# Design review: an antibody Fv against a PucR helix-turn-helix protein

The target was a PucR C-terminal helix-turn-helix domain-containing protein from Eubacteriales.

Target sequence (residues cited without a prefix): MDKNLLHTGISFIENDLNISKTSSYLFLHRNTLIYRLEKIKEILGLDIKTFKDAFIFYISIKSYFISKP

Starting Fv (heavy chain H: and light chain L:, each numbered sequentially): VH: QVQLVESGGGVVQPGRSLRLSCAASGFTFSDYATHWVRQAPGKGLEWVAVMEGDDHPSDYVDSVKGRFTISRDNSKNTLYLQMNRLRAEDTAVYYCARDEGILSETYYDGDTFGLDVWGQGTTVTVSS VL: DIQMTQSPSSLSASVGDRVTITCRASQGSKKFFGWYQQKPGKAPKRLIYAASKLDSGVPSRFSGSGSGTEFTLTISSVQPEDFVTYYCLQGIDGKGTFGGGTKVEIK

Predicted starting complex, target first:
Amino acid sequence: MDKNLLHTGISFIENDLNISKTSSYLFLHRNTLIYRLEKIKEILGLDIKTFKDAFIFYISIKSYFISKP
Amino acid sequence: QVQLVESGGGVVQPGRSLRLSCAASGFTFSDYATHWVRQAPGKGLEWVAVMEGDDHPSDYVDSVKGRFTISRDNSKNTLYLQMNRLRAEDTAVYYCARDEGILSETYYDGDTFGLDVWGQGTTVTVSS
Amino acid sequence: DIQMTQSPSSLSASVGDRVTITCRASQGSKKFFGWYQQKPGKAPKRLIYAASKLDSGVPSRFSGSGSGTEFTLTISSVQPEDFVTYYCLQGIDGKGTFGGGTKVEIK
């Protein structure tokens, strides 16, 4: 998975699942953010606009980076 | 009544500047992304620029980058297009258009795109 | 940058015919895709948003379909007022990319 997509997903979750707040934080067009969230869903089957999938995504990514040497 | 009205068009010589205005009524610009779209005589539609807000990027079609600047004054509910170093190929009707996507702090299901409100257009003619 | 190819550039039809217009994009998403109608001397008017959803007041003879890189506008039974120009628009990258247009002419 593209590192930009992972960073975008983490940022979205850390900005309260808020499209405008996240796109402002990343200095992206809103549609660019929305498109990246669609790509995450396409690749992983996770719609991180929902809490359940955001939780799965966040824990999975954070656990991977914590376990990395 | 949601409405957009463009003004500021005219006939100018190449190399000169014009500033177009787009006045909104019935809605607040800060709630929406807004675009400029142009149409050269007898030609198709060409997207020109987008304004989402000061905390988001603005963007432009490549042929106008460095020459055109999109901006807005929320206190006047007005969008601007500053056009510098005008060329003959900039001759067109210029439309202001509202993007239906709502710009909000809260999470929101309305995450679609579309130019749902258009002004009548203002004509810019660049000729010697 | 997004490349957009709209076809055909023009077509002839009789009243009652089924008309199909296609746009192919190098990159796309149905959420950011729409169809627009423009009568001579007038501003464009939106017909379809999110690739398939009719805008308010648009007759049901208009329909849209597609996703990804190919999108289609269909007029199931062309009426006299439909002999005008149509454009597709994709806004996936925050910018807009229009197709070249399709002029629908009376046969």

All structures and binding outcomes here were predicted from modeled interfaces, not measured.

## Step 1: H:E105→Y

The H:E105→Y replacement seemed to hurt predicted binding, so the starting Fv remained the running best. The CDR-H3 glutamate had hydrogen-bonded through its backbone to target N18. Tyrosine could in principle do the same, but the variant could not be placed reliably, leaving the cause uncertain.

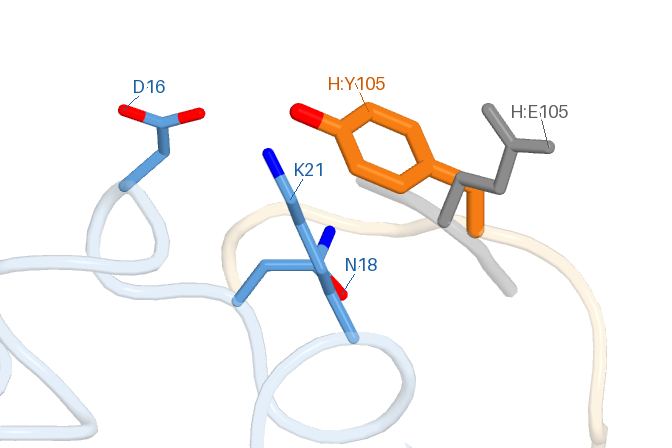
H:E105→Y near target D16, N18 and K21, with the old side chain gray, the new one orange and target residues blue. The close-ups each come from a single predicted structure, whose polar contacts are dashed; the text counts only contacts that most of the models share.

## Step 2: H:E105→D/L:G91→I

With H:E105→D/L:G91→I, predicted binding went up, and both replacements were kept. The shorter aspartate rested against target N18 and formed a backbone-to-backbone hydrogen bond with I19, while L:I91 preserved glycine's backbone bond to N31. Target E38 gained a hydrogen bond from H:Y107 but lost its bond to L:S29 and its salt bridge with L:K31. CDR-H3 may have seated better, though neither replacement was tested alone.

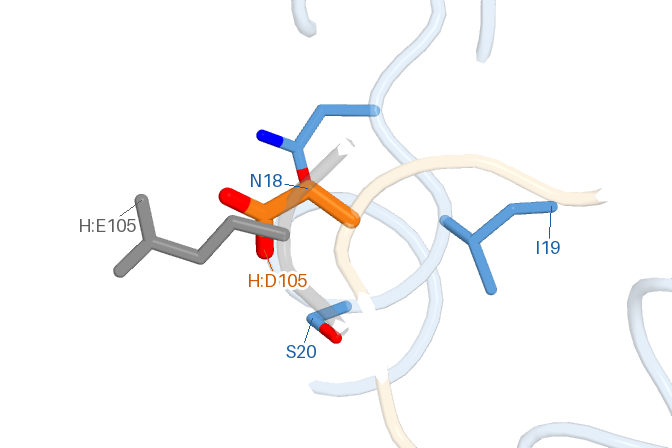
H:E105→D near target N18, I19 and S20, with the old binder laid onto the new pose.

## Step 3: H:H56→Y/H:L103→G/H:Y107→I

The binder received H:H56→Y/H:L103→G/H:Y107→I. What followed was a predicted impairment, and the set was dropped. H:Y56 still lay against target S23, S24 and R30 but lacked histidine's hydrogen bonds to the serines. H:G103 exchanged packing on R30 for a backbone bond. H:I107 only grazed K49, whereas tyrosine had covered I19, I34 and K49 and bonded to E38. Any of these losses could have contributed.

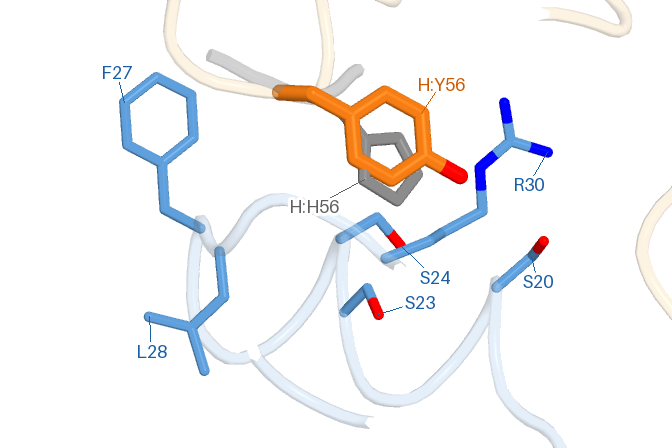
H:H56→Y with target S23, S24, R30 and their neighbors.

## Step 4: H:S58→N/L:F32→Y/L:D93→S

Applied to the running best, H:S58→N/L:F32→Y/L:D93→S strongly disfavored modeled binding and was rejected. H:S58 had only brushed target H29, but L:F32 had nestled against N31, I34 and Y35, and L:D93 had hydrogen-bonded to N31 and T32. Disturbing this light-chain patch was a plausible cause, but no dependable pose emerged to support it.

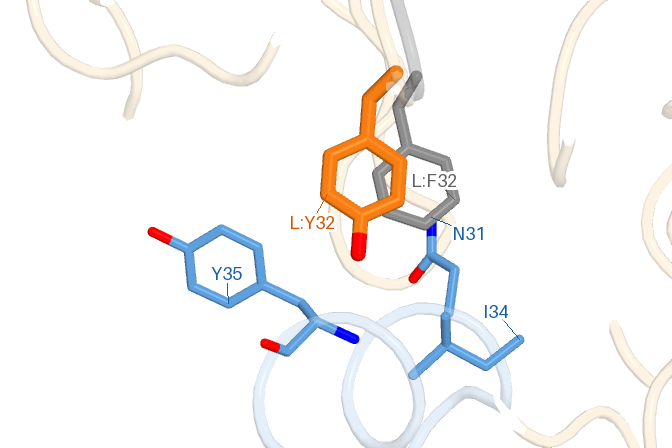
L:F32→Y near target N31, I34 and Y35, with the variant laid onto the earlier pose.

## Step 5: H:H56→Y/H:S104→L/H:Y107→Q

Introducing H:H56→Y/H:S104→L/H:Y107→Q sharply decreased predicted affinity, and none was retained. The step removed the histidine that bonded to target S23 and S24 and the ring that covered I19 and I34. It also enlarged a serine whose backbone bonded to S20. The new pose was too uncertain to show what took their place.

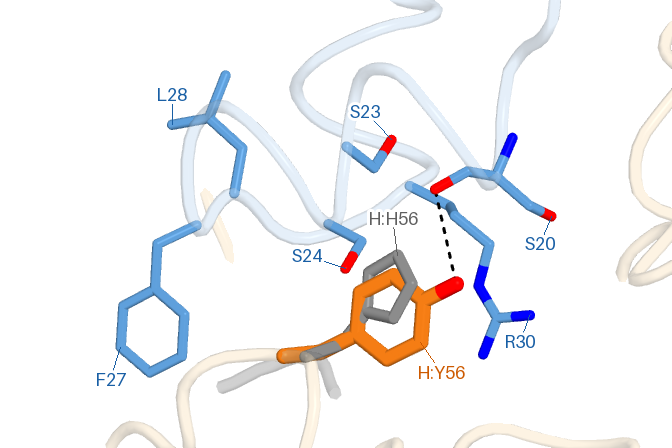
H:H56→Y beside target S20, S23, S24, F27, L28 and R30.

## Step 6: H:Y107→E

Weaker binding was computed for H:Y107→E, so tyrosine stayed. Glutamate held none of the ring's contacts with target I19, I34, E38 or K49, and H:D109 lost its salt bridge to K41. This partly hydrophobic patch probably suited a large aromatic group, and acidic E38 may also have repelled the new charge.

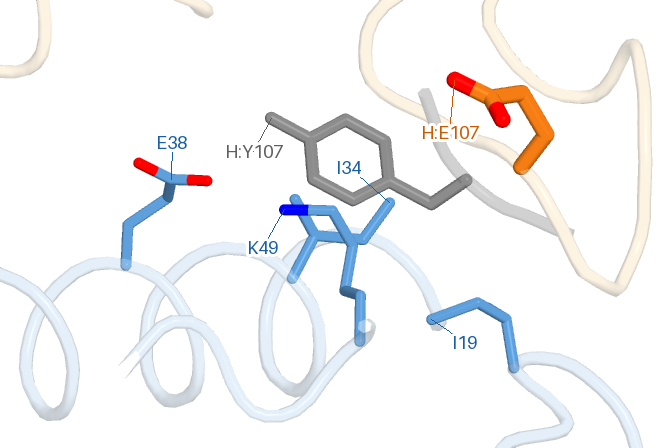
H:Y107→E with target I19, I34, E38 and K49.

## Step 7: H:L103→F/H:D105→A/L:I91→P

The H:L103→F/H:D105→A/L:I91→P change seemed to hurt predicted binding badly and was discarded. The original residues had contacted target R30, the N18–I19 pair and N31, respectively. Proline restricts the backbone and lacks an amide hydrogen, so it might have upset the N31 bond, but the variant's contacts could not be established.

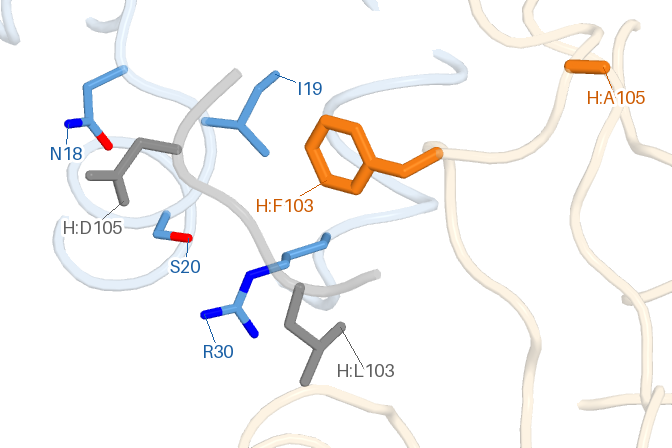
H:D105→A/H:L103→F near target N18, I19, S20 and R30, overlaid on the earlier pose.

## Step 8: H:T112→P

With H:T112→P, predicted binding stayed about level, and threonine was kept. Neither residue touched the target consistently. Elsewhere, H:I102 gained packing on target R30 and H:S104 lost its bond to S20, while H:D109 shed both a salt bridge with K49 and a close approach to acidic D47. These shifts may have canceled out.

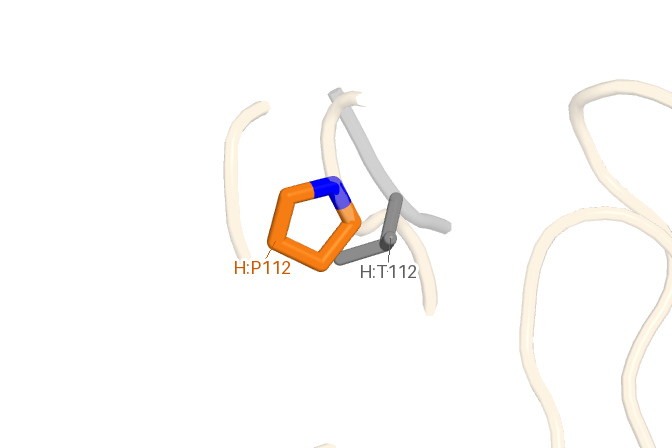
H:T112→P, with no target residue close enough to draw.

## Step 9: H:L103→P

The binder was altered by H:L103→P. Predicted binding suffered, and leucine remained. Its packing against target R30 disappeared with proline, as did the salt bridge between H:D109 and K41. The cost may have come from the lost contact, a reshaped CDR-H3, or both.

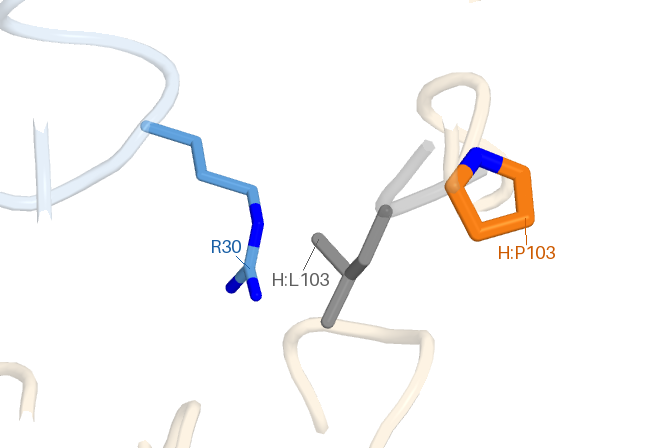
H:L103→P beside target R30.

## Step 10: H:D55→W

On the running best, H:D55→W disfavored computed binding and was set aside. Aspartate had bonded through its backbone to target S24, whereas tryptophan merely skimmed S24 and F27. Neighboring H:H56 also lost its bond to the S24 backbone. The bulky ring probably displaced this CDR-H2 turn, outweighing a new bond from H:D59 to target H29.

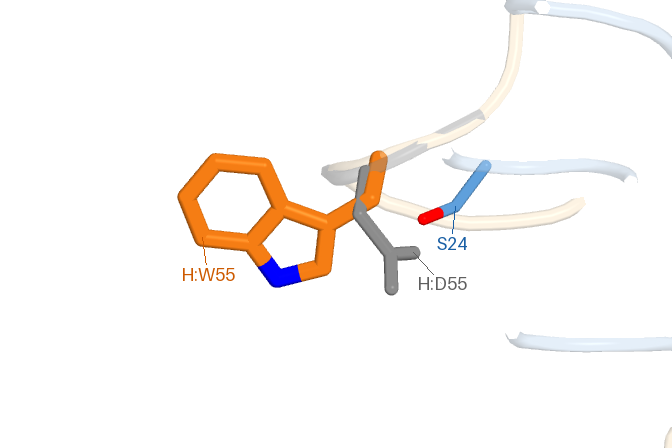
H:D55→W beside target S24.

## Step 11: H:D105→S/H:Y107→D/H:F113→G

Introducing H:D105→S/H:Y107→D/H:F113→G greatly lowered expected affinity, leaving the running best unchanged. H:D105 had engaged target N18 and I19, and both aromatic residues had leaned on I34. Stripping that hydrophobic cover was a likely cause, although the variant had no trustworthy pose.

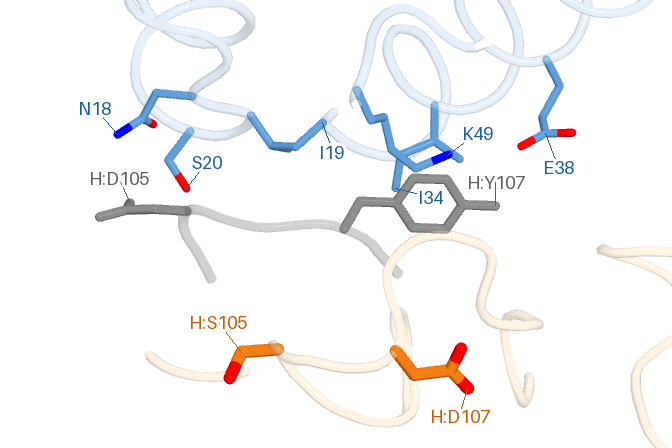
H:Y107→D/H:D105→S near target N18, I19, I34, E38 and K49, overlaid on the earlier pose.

## Step 12: H:D109→N/L:F32→W

Much weaker binding was computed for H:D109→N/L:F32→W, and the pair was dropped. H:D109 had formed salt bridges with target K41 and K49 despite lying near acidic E38 and D47. Neutral asparagine would remove both attraction and repulsion, while tryptophan might crowd phenylalanine's site at N31, I34 and Y35. With no reliable placement, both ideas remained conjecture.

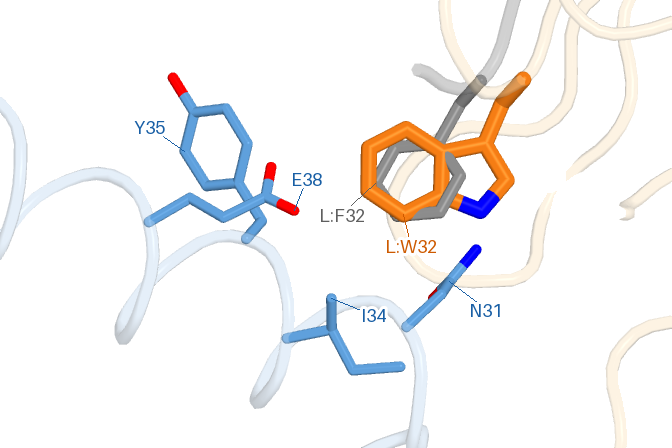
L:F32→W with target N31, I34, Y35 and E38.

## Step 13: H:E52→D/L:I92→S

The H:E52→D/L:I92→S change appeared to damage modeled binding severely and was not kept. H:E52 had hydrogen-bonded to target H29 and the R30 backbone and paired with R30's charge, while L:I92 had scarcely reached N31. Aspartate, one methylene shorter, may have been unable to span that network, but the pose was unresolved and the replacements were not separated.

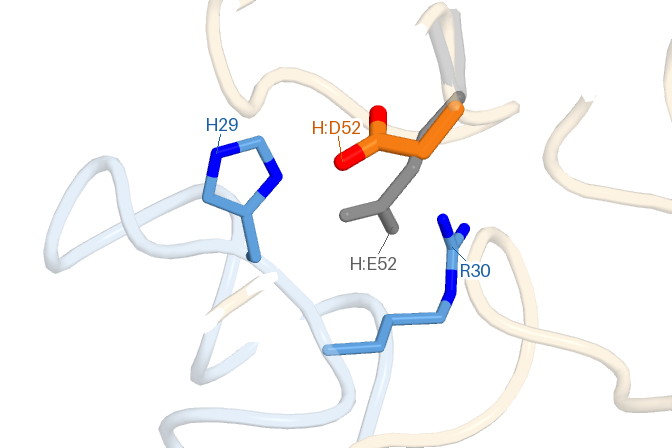
H:E52→D near target H29 and R30, overlaid on the earlier pose.

## Step 14: H:I102→P/H:Y108→S/L:Q27→V

With H:I102→P/H:Y108→S/L:Q27→V, predicted binding rose, and the set joined the running best. H:P102, like isoleucine before it, made no lasting target contact, and H:S108 gained only a faint touch on K49. L:V27 traded glutamine's hydrogen bond to Y35 for a glancing contact. These contacts did not explain the gain.

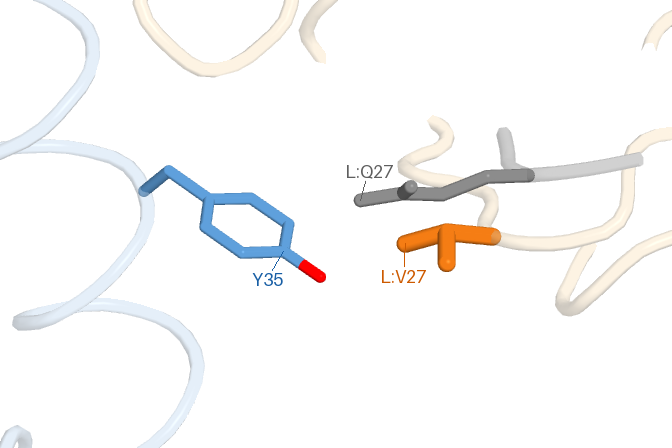
L:Q27→V beside target Y35.

## Step 15: L:K95→P

The binder next received L:K95→P. A predicted enhancement followed, and proline was carried forward. Neither residue engaged the target steadily, but the backbones of H:P102, H:S104 and H:T106 now hydrogen-bonded to target R30. In exchange, R30 lost its salt bridge with H:E52 and its packing with H:H56, and H:P57 left target L28. Stiffening CDR-L3 may have helped indirectly by repositioning CDR-H3.

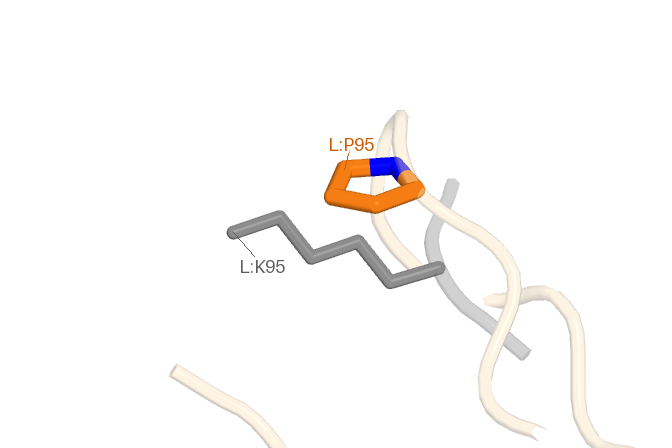
L:K95→P, with no target residue near enough to show.

## Step 16: H:L103→D/L:D93→Y

Applied to the running best, H:L103→D/L:D93→Y disfavored predicted binding and was rejected. Marginal contacts at both positions became firmer, as H:D103 formed a salt bridge with target R30 and L:Y93 settled against T32. However, H:T106 lost its backbone bond to R30. The new ion pair may not have repaid that loss and the cost of shedding water.

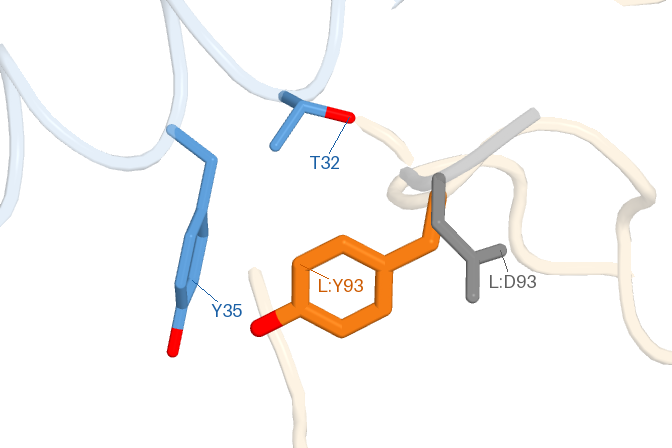
L:D93→Y with target T32 and Y35.

## The final design and what the predictions favored

The best design overall came from step 15: VH: QVQLVESGGGVVQPGRSLRLSCAASGFTFSDYATHWVRQAPGKGLEWVAVMEGDDHPSDYVDSVKGRFTISRDNSKNTLYLQMNRLRAEDTAVYYCARDEGPLSDTYSDGDTFGLDVWGQGTTVTVSS VL: DIQMTQSPSSLSASVGDRVTITCRASVGSKKFFGWYQQKPGKAPKRLIYAASKLDSGVPSRFSGSGSGTEFTLTISSVQPEDFVTYYCLQIIDGPGTFGGGTKVEIK

It carried H:I102→P/H:E105→D/H:Y108→S/L:Q27→V/L:G91→I/L:K95→P and was predicted to bind far better than the start, with moderate confidence in its interface.

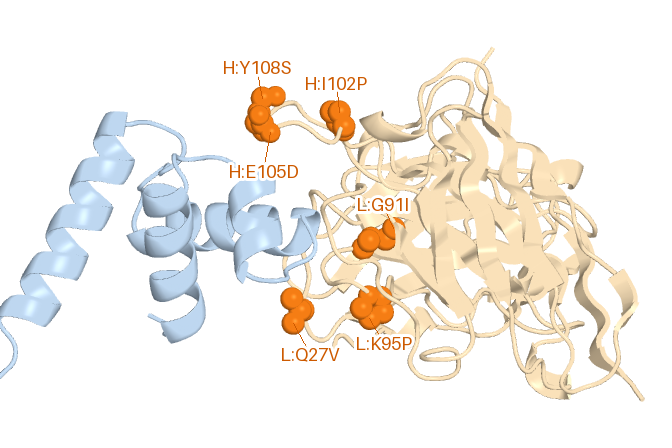
The final complex, with the target pale blue, the binder pale orange and side chains that differ from the start as orange spheres.

The predictions favored tyrosine at H:107, covering target I19, I34 and K49 while bonding to E38, and leucine at H:103 beside R30. Compact aspartates suited H:55 and H:105, where the backbone made the hydrogen bonds. Proline at L:95 helped without a steady contact of its own, apparently by letting the CDR-H3 backbone gather around R30.

Other preferences rested on combined replacements and were less certain. The favored design kept glutamate at H:52 for target H29 and R30, histidine at H:56 for S23 and S24, phenylalanines at H:113 and L:32 around I34, and aspartate at H:109 for K41 and K49.

The predictions argued most directly against bulky aromatics at H:55 or H:105, an acid at H:107 and proline at H:103. More tentatively, they discouraged shortening H:E52 or enlarging H:H56 or L:F32, even with similar chemistry.